Designing a small binder for tRNA(adenine(34)) deaminase

This site on tRNA(adenine(34)) deaminase mixes exposed hydrophobic side chains with acidic and basic ones, across helices and neighbouring strands. A binder has to cover the greasy parts without stranding a charged or hydrogen-bonding group away from both water and a partner.

The target sequence is: MINDKHFMDIANLEAQKAFQRGDYPAGCVIVKKGEIITKASSKGITTNNVTAHAELIAISKACKKLKTRFLEDVVVYTNIEPCLMCAKAMVYARIKKVVYGTEHQEYGNKKTFDILKQNGIGKDIEVVSGLDKNKASELLDKFFKTKTQI

The starting design, a three-helix minibinder of 63 residues, is: NEYEMFEDLFKHFREFRKERGSSGISREDLYNDLKDFFKEIFKDADDDDSEEDAEILARILLQ

In silico complex, binder last:
């Protein structure tokens, strides 16, 4: 039986791929009916594309693959809390479940989906936080230490 | 360590090896099996560079 930790392990591997390339260490996996339908790693730094977040890339690929704007029966796995841009994209795609690891570093708290829901947006999205968060947190620490020393 | 942090992934990898009858323990045997494992995991993903990705991920796990 495939479980949430298995899919988060793969998202963290995508994040390590981004890290080794010199990008922000975020990864994302989108699952439908227990099968991975798309995966992505962040590419914003190496492609000079401010919106090239792992979550947006994976959502865009999933919509193209399934020939639909709506991803109602998927689960999104990502190692770092989605920013407001990516969280809103999940609302537009009608995604019903998101699993993430560590909270967004800038705020220190999980506020992204709380902010949306407090404004009546994405109320029915199930959000699971903290899965494998130490793995994601350690990779973020390595990334920022490397950037500071360069 | 890497094995503890990817425990569920390695559990599924061991099951994959068992189903295909793989028993080799050399780095080359494990690398080739990991490549095939990731190709199977991503078989339904739309990914023009699936072979390159499988190679990269296999190298990450064996370093």
């Amino acid at each position: 039986m495939i479980n949430d930790k298995h899919f988060m392990d793969i998202a963290n591997l995508e994040a390590q791929k981004a890290f080794q390339r010199g990008d922000y260490p975020a990864g994302c996996v989108i699952v439908k009916k227990g099968e991975i339908i798309t995966k992505a790693s962040s590419k914003g730094i190496t492609t000079n594309n401010v919106t090239a977040h792992a979550e947006l890339i994976a959502i865009s690929k999933a919509c193209k693959k399934l020939k639909t704007r709506f991803l109602e029966d998927v689960v999104v796995y990502t190692n770092i809390e989605p920013c407001l841009m990516c969280a809103k994209a999940m609302v537009y795609a009608r995604i019903k479940k998101v699993v993430y690891g560590t909270e967004h570093q800038e705020y220190g708290n999980k506020k992204t989906f709380d902010i949306l829901k407090q404004n009546g947006i994405g109320k029915d999205i199930e959000v699971v936080s903290g899965l494998d968060k130490n793995k994601a947190s350690e990779l973020l620490d390595k990334f920022f230490k490397t950037k500071t020393q360069i | 360590n890497e094995y503890e942090m990817f425990e569920d992934l390695f559990k599924h990898f061991r099951e994959f090896r068992k189903e295909r009858g793989s028993s080799g323990i050399s780095r080359e045997d494990l690398y080739n099996d990991l490549k095939d494992f990731f190709k199977e995991i991503f078989k339904d993903a739309d990914d023009d560079d699936s072979e390159e990705d499988a190679e990269i991920l296999a190298r990450i796990l064996l370093q």

All structures here are predictions, and the binding outcomes come from computed assessments of their interfaces, not from measurements. Each step changes the reference, meaning the best design so far. Residues belong to the binder unless marked as the target's.

Step 1 puts glutamine in place of Glu7 and alanine in place of Ile60. The variant ranks lower, with no reliable placement on the target. Glu7 only grazes the site, whereas Ile60 in the third helix rests against target Gln16, Lys17 and Gln20. Shortening it is the likelier cost, though neither change is tested alone.

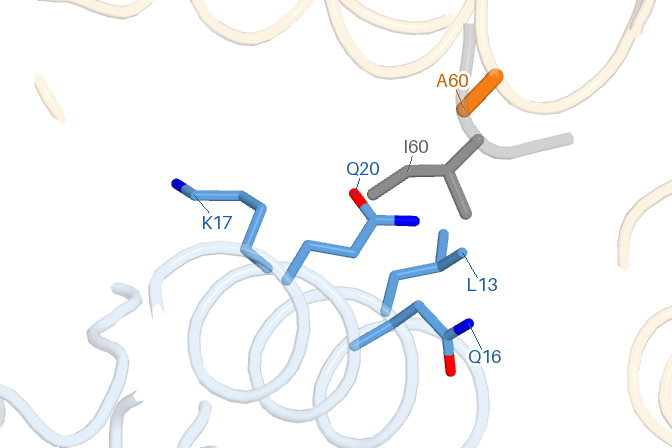
Alanine in place of Ile60 near target Gln16, Lys17 and Gln20, with the old side chain gray, the new one orange and target residues blue. Here and below, any dashes link polar atoms that lie close in one sampled model; the text follows the consensus of the predictions, so the two can differ.

Step 2 tries phenylalanine in place of Asp8, isoleucine in place of Lys43 and serine in place of Leu57. A weaker binder is expected, and its position is uncertain. Asp8 lies against target Lys5 and His6, a polar setting for a phenyl ring, and Lys43 is peripheral. Serine would also remove Leu57's hydrophobic cover from target Leu13.

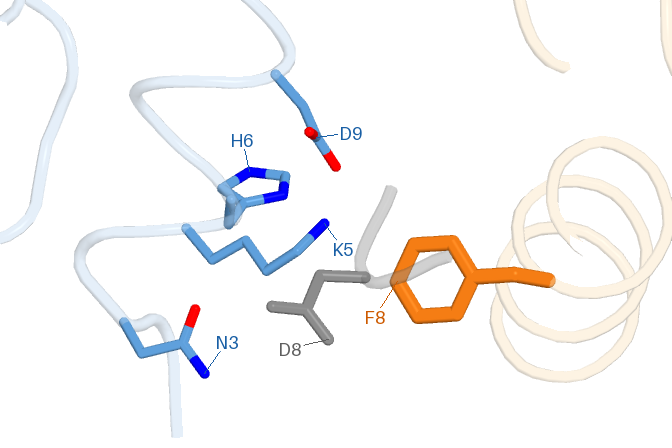
Phenylalanine in place of Asp8, laid onto the earlier pose near target Lys5, His6 and Asp9.

With serine in place of Asn1, asparagine in place of Asp8 and glutamate in place of Ile41, step 3 ranks higher and becomes the reference. Ile41 in the second helix hardly reaches the target, but Glu41 lies against target His6 and hydrogen-bonds to it. Asn8 makes only light contact, though it removes a negative charge near target Asp9. Either could help, while position 1 stays clear of the site.

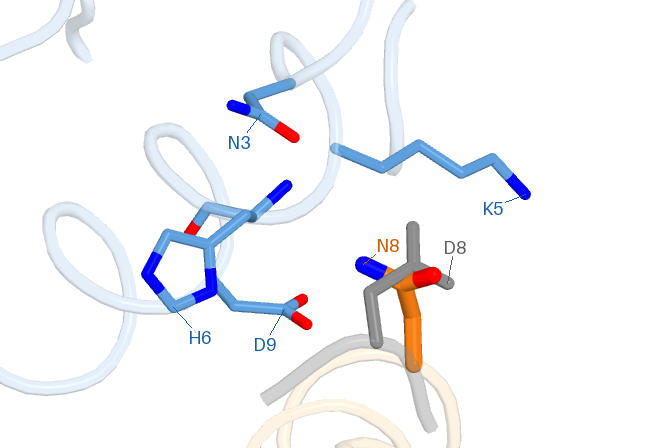
Asparagine in place of Asp8 near target Lys5, His6 and Asp9.

Step 4 uses leucine in place of Phe6 and asparagine in place of Leu57, and is expected to be a much weaker binder. No dependable complex emerges. In the reference, Phe6 spans target Asp9, Asn12, Leu13 and Lys135, and Leu57 also meets target Leu13. A smaller side chain and a polar one together probably leave that leucine poorly covered.

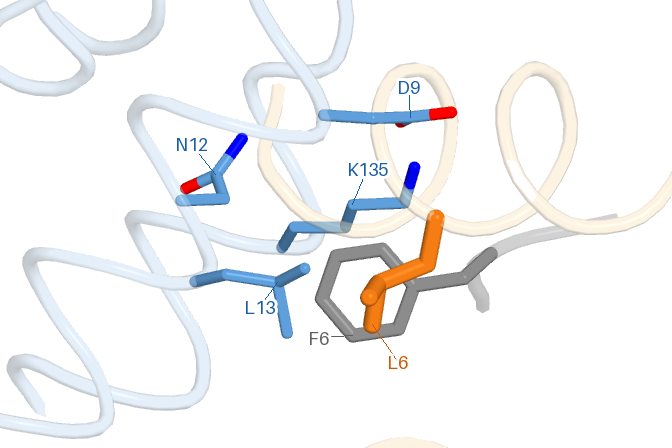
Leucine in place of Phe6, laid onto the earlier pose near target Asn12, Leu13 and Lys135.

Histidine in place of Asn8, lysine in place of Asp44 and tryptophan in place of Ala45 rank far lower in step 5, without a trustworthy pose. Asn8's contacts are slight, but the loop sits close: Ala45 pairs backbones with target Ile36 and touches target Ile37, while Asp44 has a backbone hydrogen bond to target Lys65. Tryptophan may crowd the strand, and lysine may repel that target lysine.

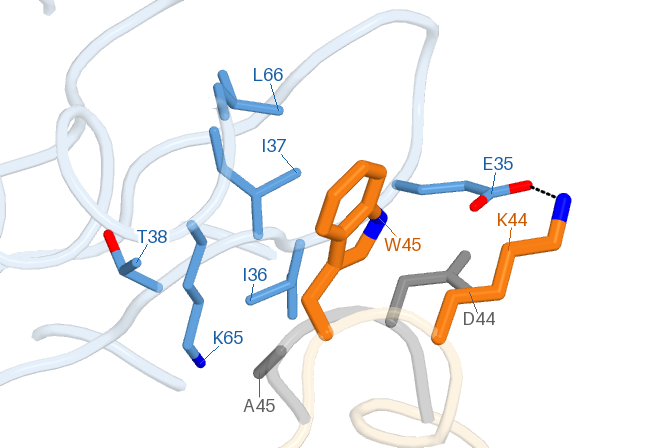
Tryptophan in place of Ala45 and lysine in place of Asp44 near target Ile36, Ile37 and Lys65.

Step 6 brings leucine in place of Glu2, tyrosine in place of Phe6 and glutamine in place of Phe42. It too ranks far lower and cannot be placed reliably. Glu2 is marginal, but tyrosine adds a hydroxyl to a well-surrounded ring, and glutamine gives up Phe42's aromatic contact with target Ile10, Ile36 and Lys39. The costs cannot be separated.

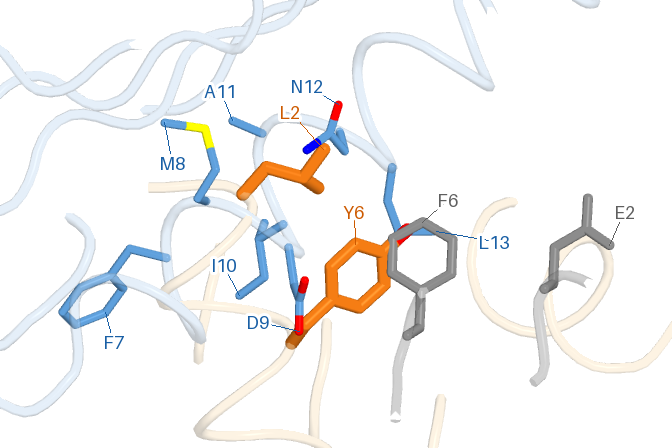
Tyrosine in place of Phe6 and leucine in place of Glu2, laid onto the earlier pose near target Asp9, Asn12 and Leu13.

Step 7, with valine in place of His12 and glycine in place of Ser26, is expected to be a stronger binder and takes over as the reference. Valine keeps the contact with target His6 using a compact, nonpolar side chain, and position 26 remains off the interface. Gln63 gains a hydrogen bond to target Gln20, but the contacts offer no clear cause.

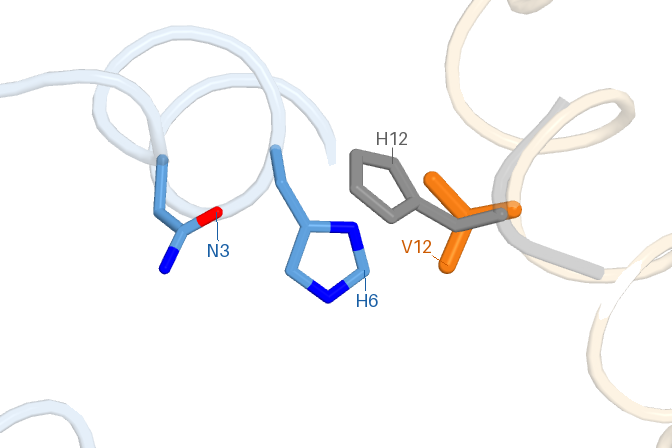
Valine in place of His12 near target Asn3 and His6.

In step 8, leucine in place of Met5, phenylalanine in place of Asp49 and alanine in place of Leu57 rank far lower, leaving the pose unresolved. Met5 lies along target Lys135, where branched leucine may fit differently. Phenylalanine cannot keep Asp49's salt bridge to target Lys39, and alanine has less reach toward target Leu13. Losing Leu57 again accompanies a drop, always alongside other changes.

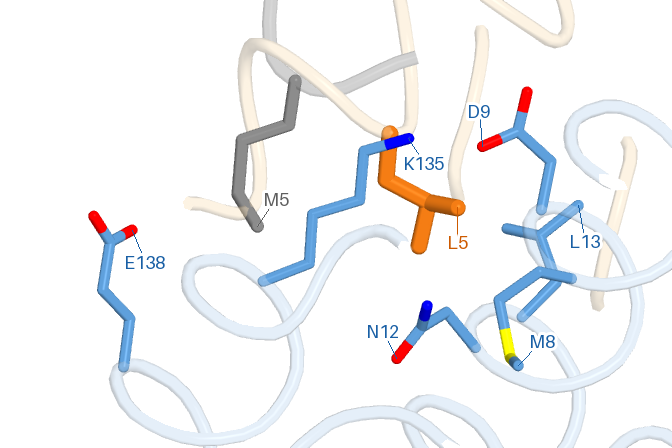
Leucine in place of Met5, laid onto the earlier pose near target Asn12, Lys135 and Glu138.

Step 9 introduces threonine in place of Leu9, tyrosine in place of Glu40 and aspartate in place of Phe42. It ranks higher and is the new reference. Thr9 keeps the backbone hydrogen bond to target Asp9 and adds bonds to target His6, including its backbone. Asp42 stays against target Ile36 and forms a salt bridge with target Lys65, which the earlier glutamine could not supply. Tyr40 makes no lasting contact. The binder also shifts, losing Asp49's salt bridge and gaining backbone hydrogen bonds at Glu4 and Asn8, so the benefit may lie in the whole rearrangement.

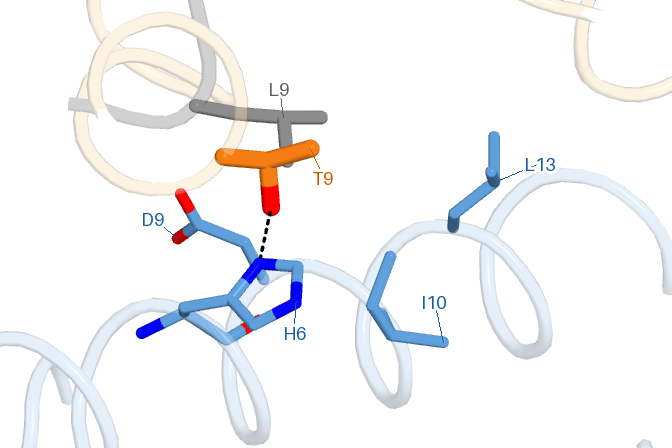
Threonine in place of Leu9 near target His6, Asp9 and Ile10.

Glutamate in place of Lys11 and proline in place of Lys43 give an expected stronger binder in step 10, and both carry forward. Glu11 settles against target Ile2, which lysine only brushed, and Met5 reaches target Asn12. Pro43 makes no consistent contact here, though it may stiffen the loop.

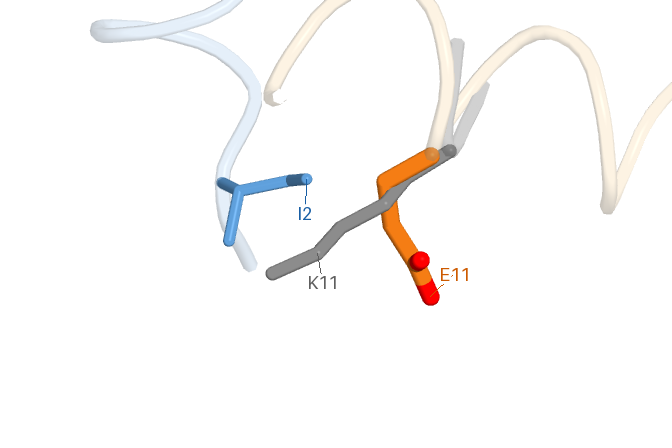
Glutamate in place of Lys11 near target Ile2.

Step 11 places valine in place of Thr9 and arginine in place of Asp53. The ranking falls sharply, and no reliable pose remains. Valine lacks threonine's hydroxyl for bonding to target His6. Asp53 in the third helix bridges target Lys17 and Lys39, so arginine would probably turn attraction into repulsion.

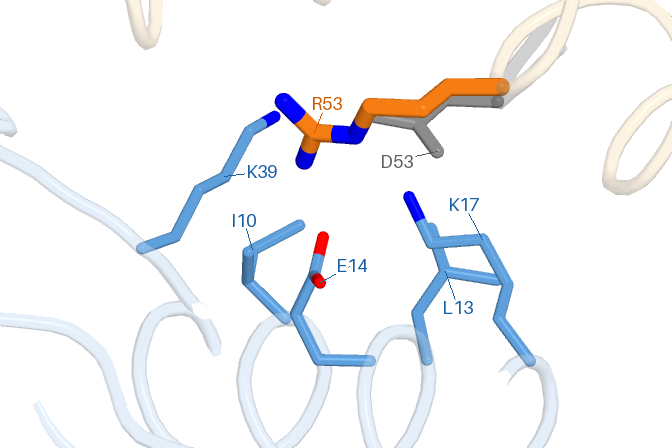
Arginine in place of Asp53, laid onto the earlier pose near target Glu14, Lys17 and Lys39.

Step 12 has asparagine in place of Asp44, alanine in place of Glu52 and glutamine in place of Asp53, and is expected to be a much weaker binder. Asn44 still touches target Lys65 but loses the salt bridge, and Ala52 no longer reaches target Lys17. Gln53 trades its salt bridges for a hydrogen bond to target Glu14, relieving a like-charge contact. That relief apparently cannot repay the lost pairing with the lysines.

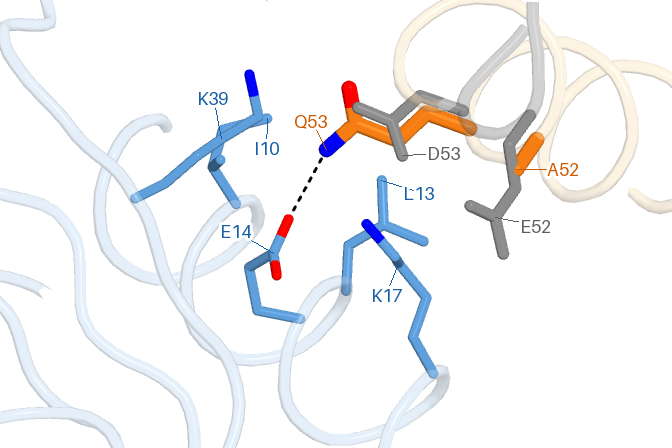
Glutamine in place of Asp53 and alanine in place of Glu52 near target Glu14, Lys17 and Lys39.

With aspartate in place of Asn8 and serine in place of Val12, step 13 ranks far lower and has no settled placement. Asn8 now sits against target Ile2, Lys5 and Asp9, so restoring its original charge may repel that aspartate. Serine also offers target His6 less surface than valine does.

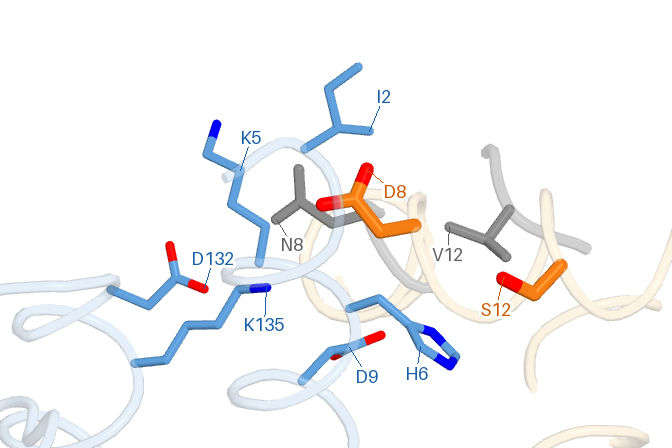
Aspartate in place of Asn8 and serine in place of Val12 near target Lys5, His6 and Asp9.

Step 14 tries lysine in place of Arg20 and leucine in place of Ser50. A stronger binder is expected, and it becomes the reference. Neither position holds a contact before or after. Pro43 gains contact with target Glu35 and Phe6 loses target Asn12, which does little to explain the result.

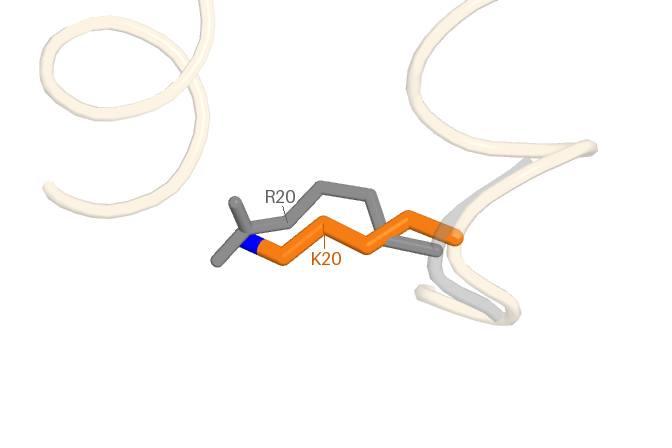
Lysine in place of Arg20, with no target residue close enough to draw.

Valine in place of Thr9 and threonine in place of Val12 rank lower in step 15. Val9 keeps the backbone bond to target Asp9 but loses those to target His6. Thr12 supplies its own hydrogen bond to that histidine, while Glu41 loses its backbone pairing with target Ile36. The hydroxyl seems more useful at position 9 than a turn along the helix.

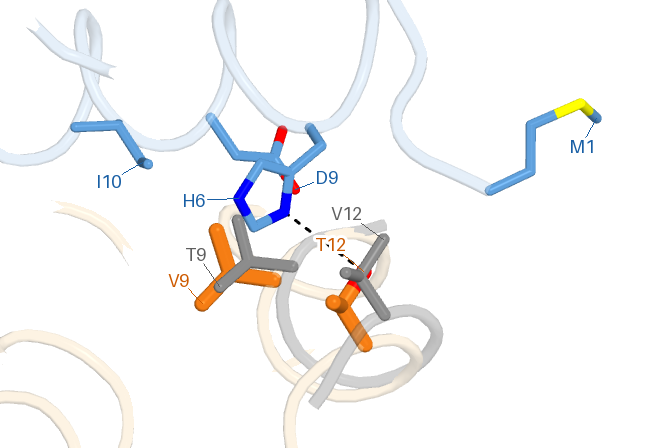
Valine in place of Thr9 and threonine in place of Val12 near target His6, Asp9 and Ile10.

Step 16 combines tyrosine in place of Ser23, valine in place of Leu30 and valine in place of Phe38, and is expected to be a weaker binder. Only position 38, in the second helix, meets the target. Phenylalanine covers target Ile10, whereas valine merely grazes target Lys39. Glu41's backbone pairing disappears, and Asp42 switches from target Lys65 to Lys39.

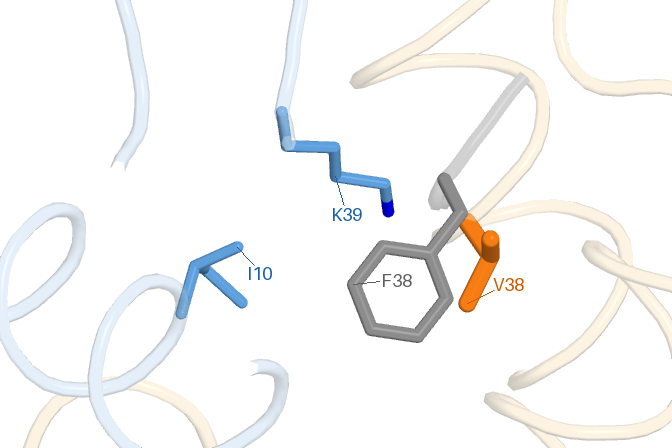
Valine in place of Phe38 near target Ile10 and Lys39.

Step 17 pairs threonine in place of Ile25 with valine in place of Phe38 and ranks far lower. Neither new residue holds a target contact, and Glu41 and Asp42 lose the same bonds again. This repeated pattern suggests that Phe38 helps seat the helix end and loop, although Thr25 may add a cost within the binder's fold.

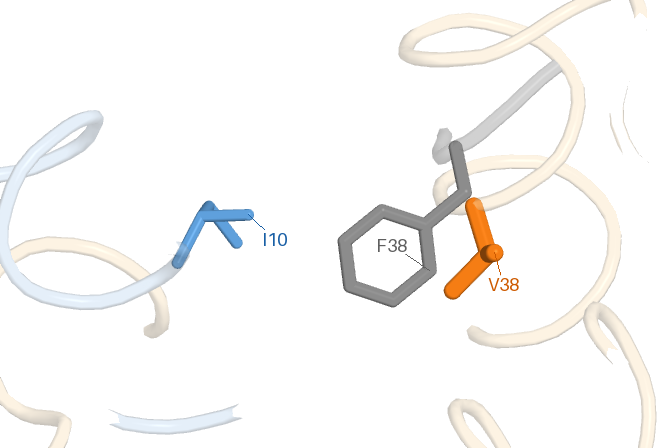
Valine in place of Phe38 near target Ile10.

The best design comes from step 14. It ranks far above the start, has a confidently predicted interface and carries the changes of steps 3, 7, 9, 10 and 14.

Its sequence is: SEYEMFENTFEVFREFRKEKGSSGIGREDLYNDLKDFFKYEDPDADDDDLEEDAEILARILLQ

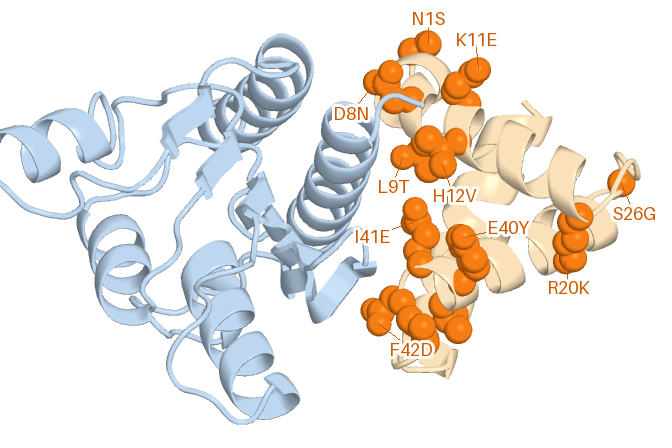
The final complex, with the target pale blue, the binder pale orange and side chains that differ from the start as orange spheres.

The predictions favor substantial hydrophobic cover for target Leu13 and Ile10, supplied by Phe6, Ile56, Leu57 and Phe38, with Met5 along target Lys135. Around target His6 they favor hydrogen bonds from Thr9 and Glu41 beside nonpolar Val12, and near target Asp9 a small neutral residue such as Asn8. Acids suit the target's lysines: Asp53 for Lys17 and Lys39, and Asp42 and Asp44 for Lys65. Because changes come in groups, these individual roles remain inferences. The patterns to avoid are shrinking the hydrophobic anchors or making them polar, removing Thr9's hydroxyl, putting bulk or negative charge at position 8, crowding the loop at Ala45, and neutralizing or reversing the acids that face the lysines.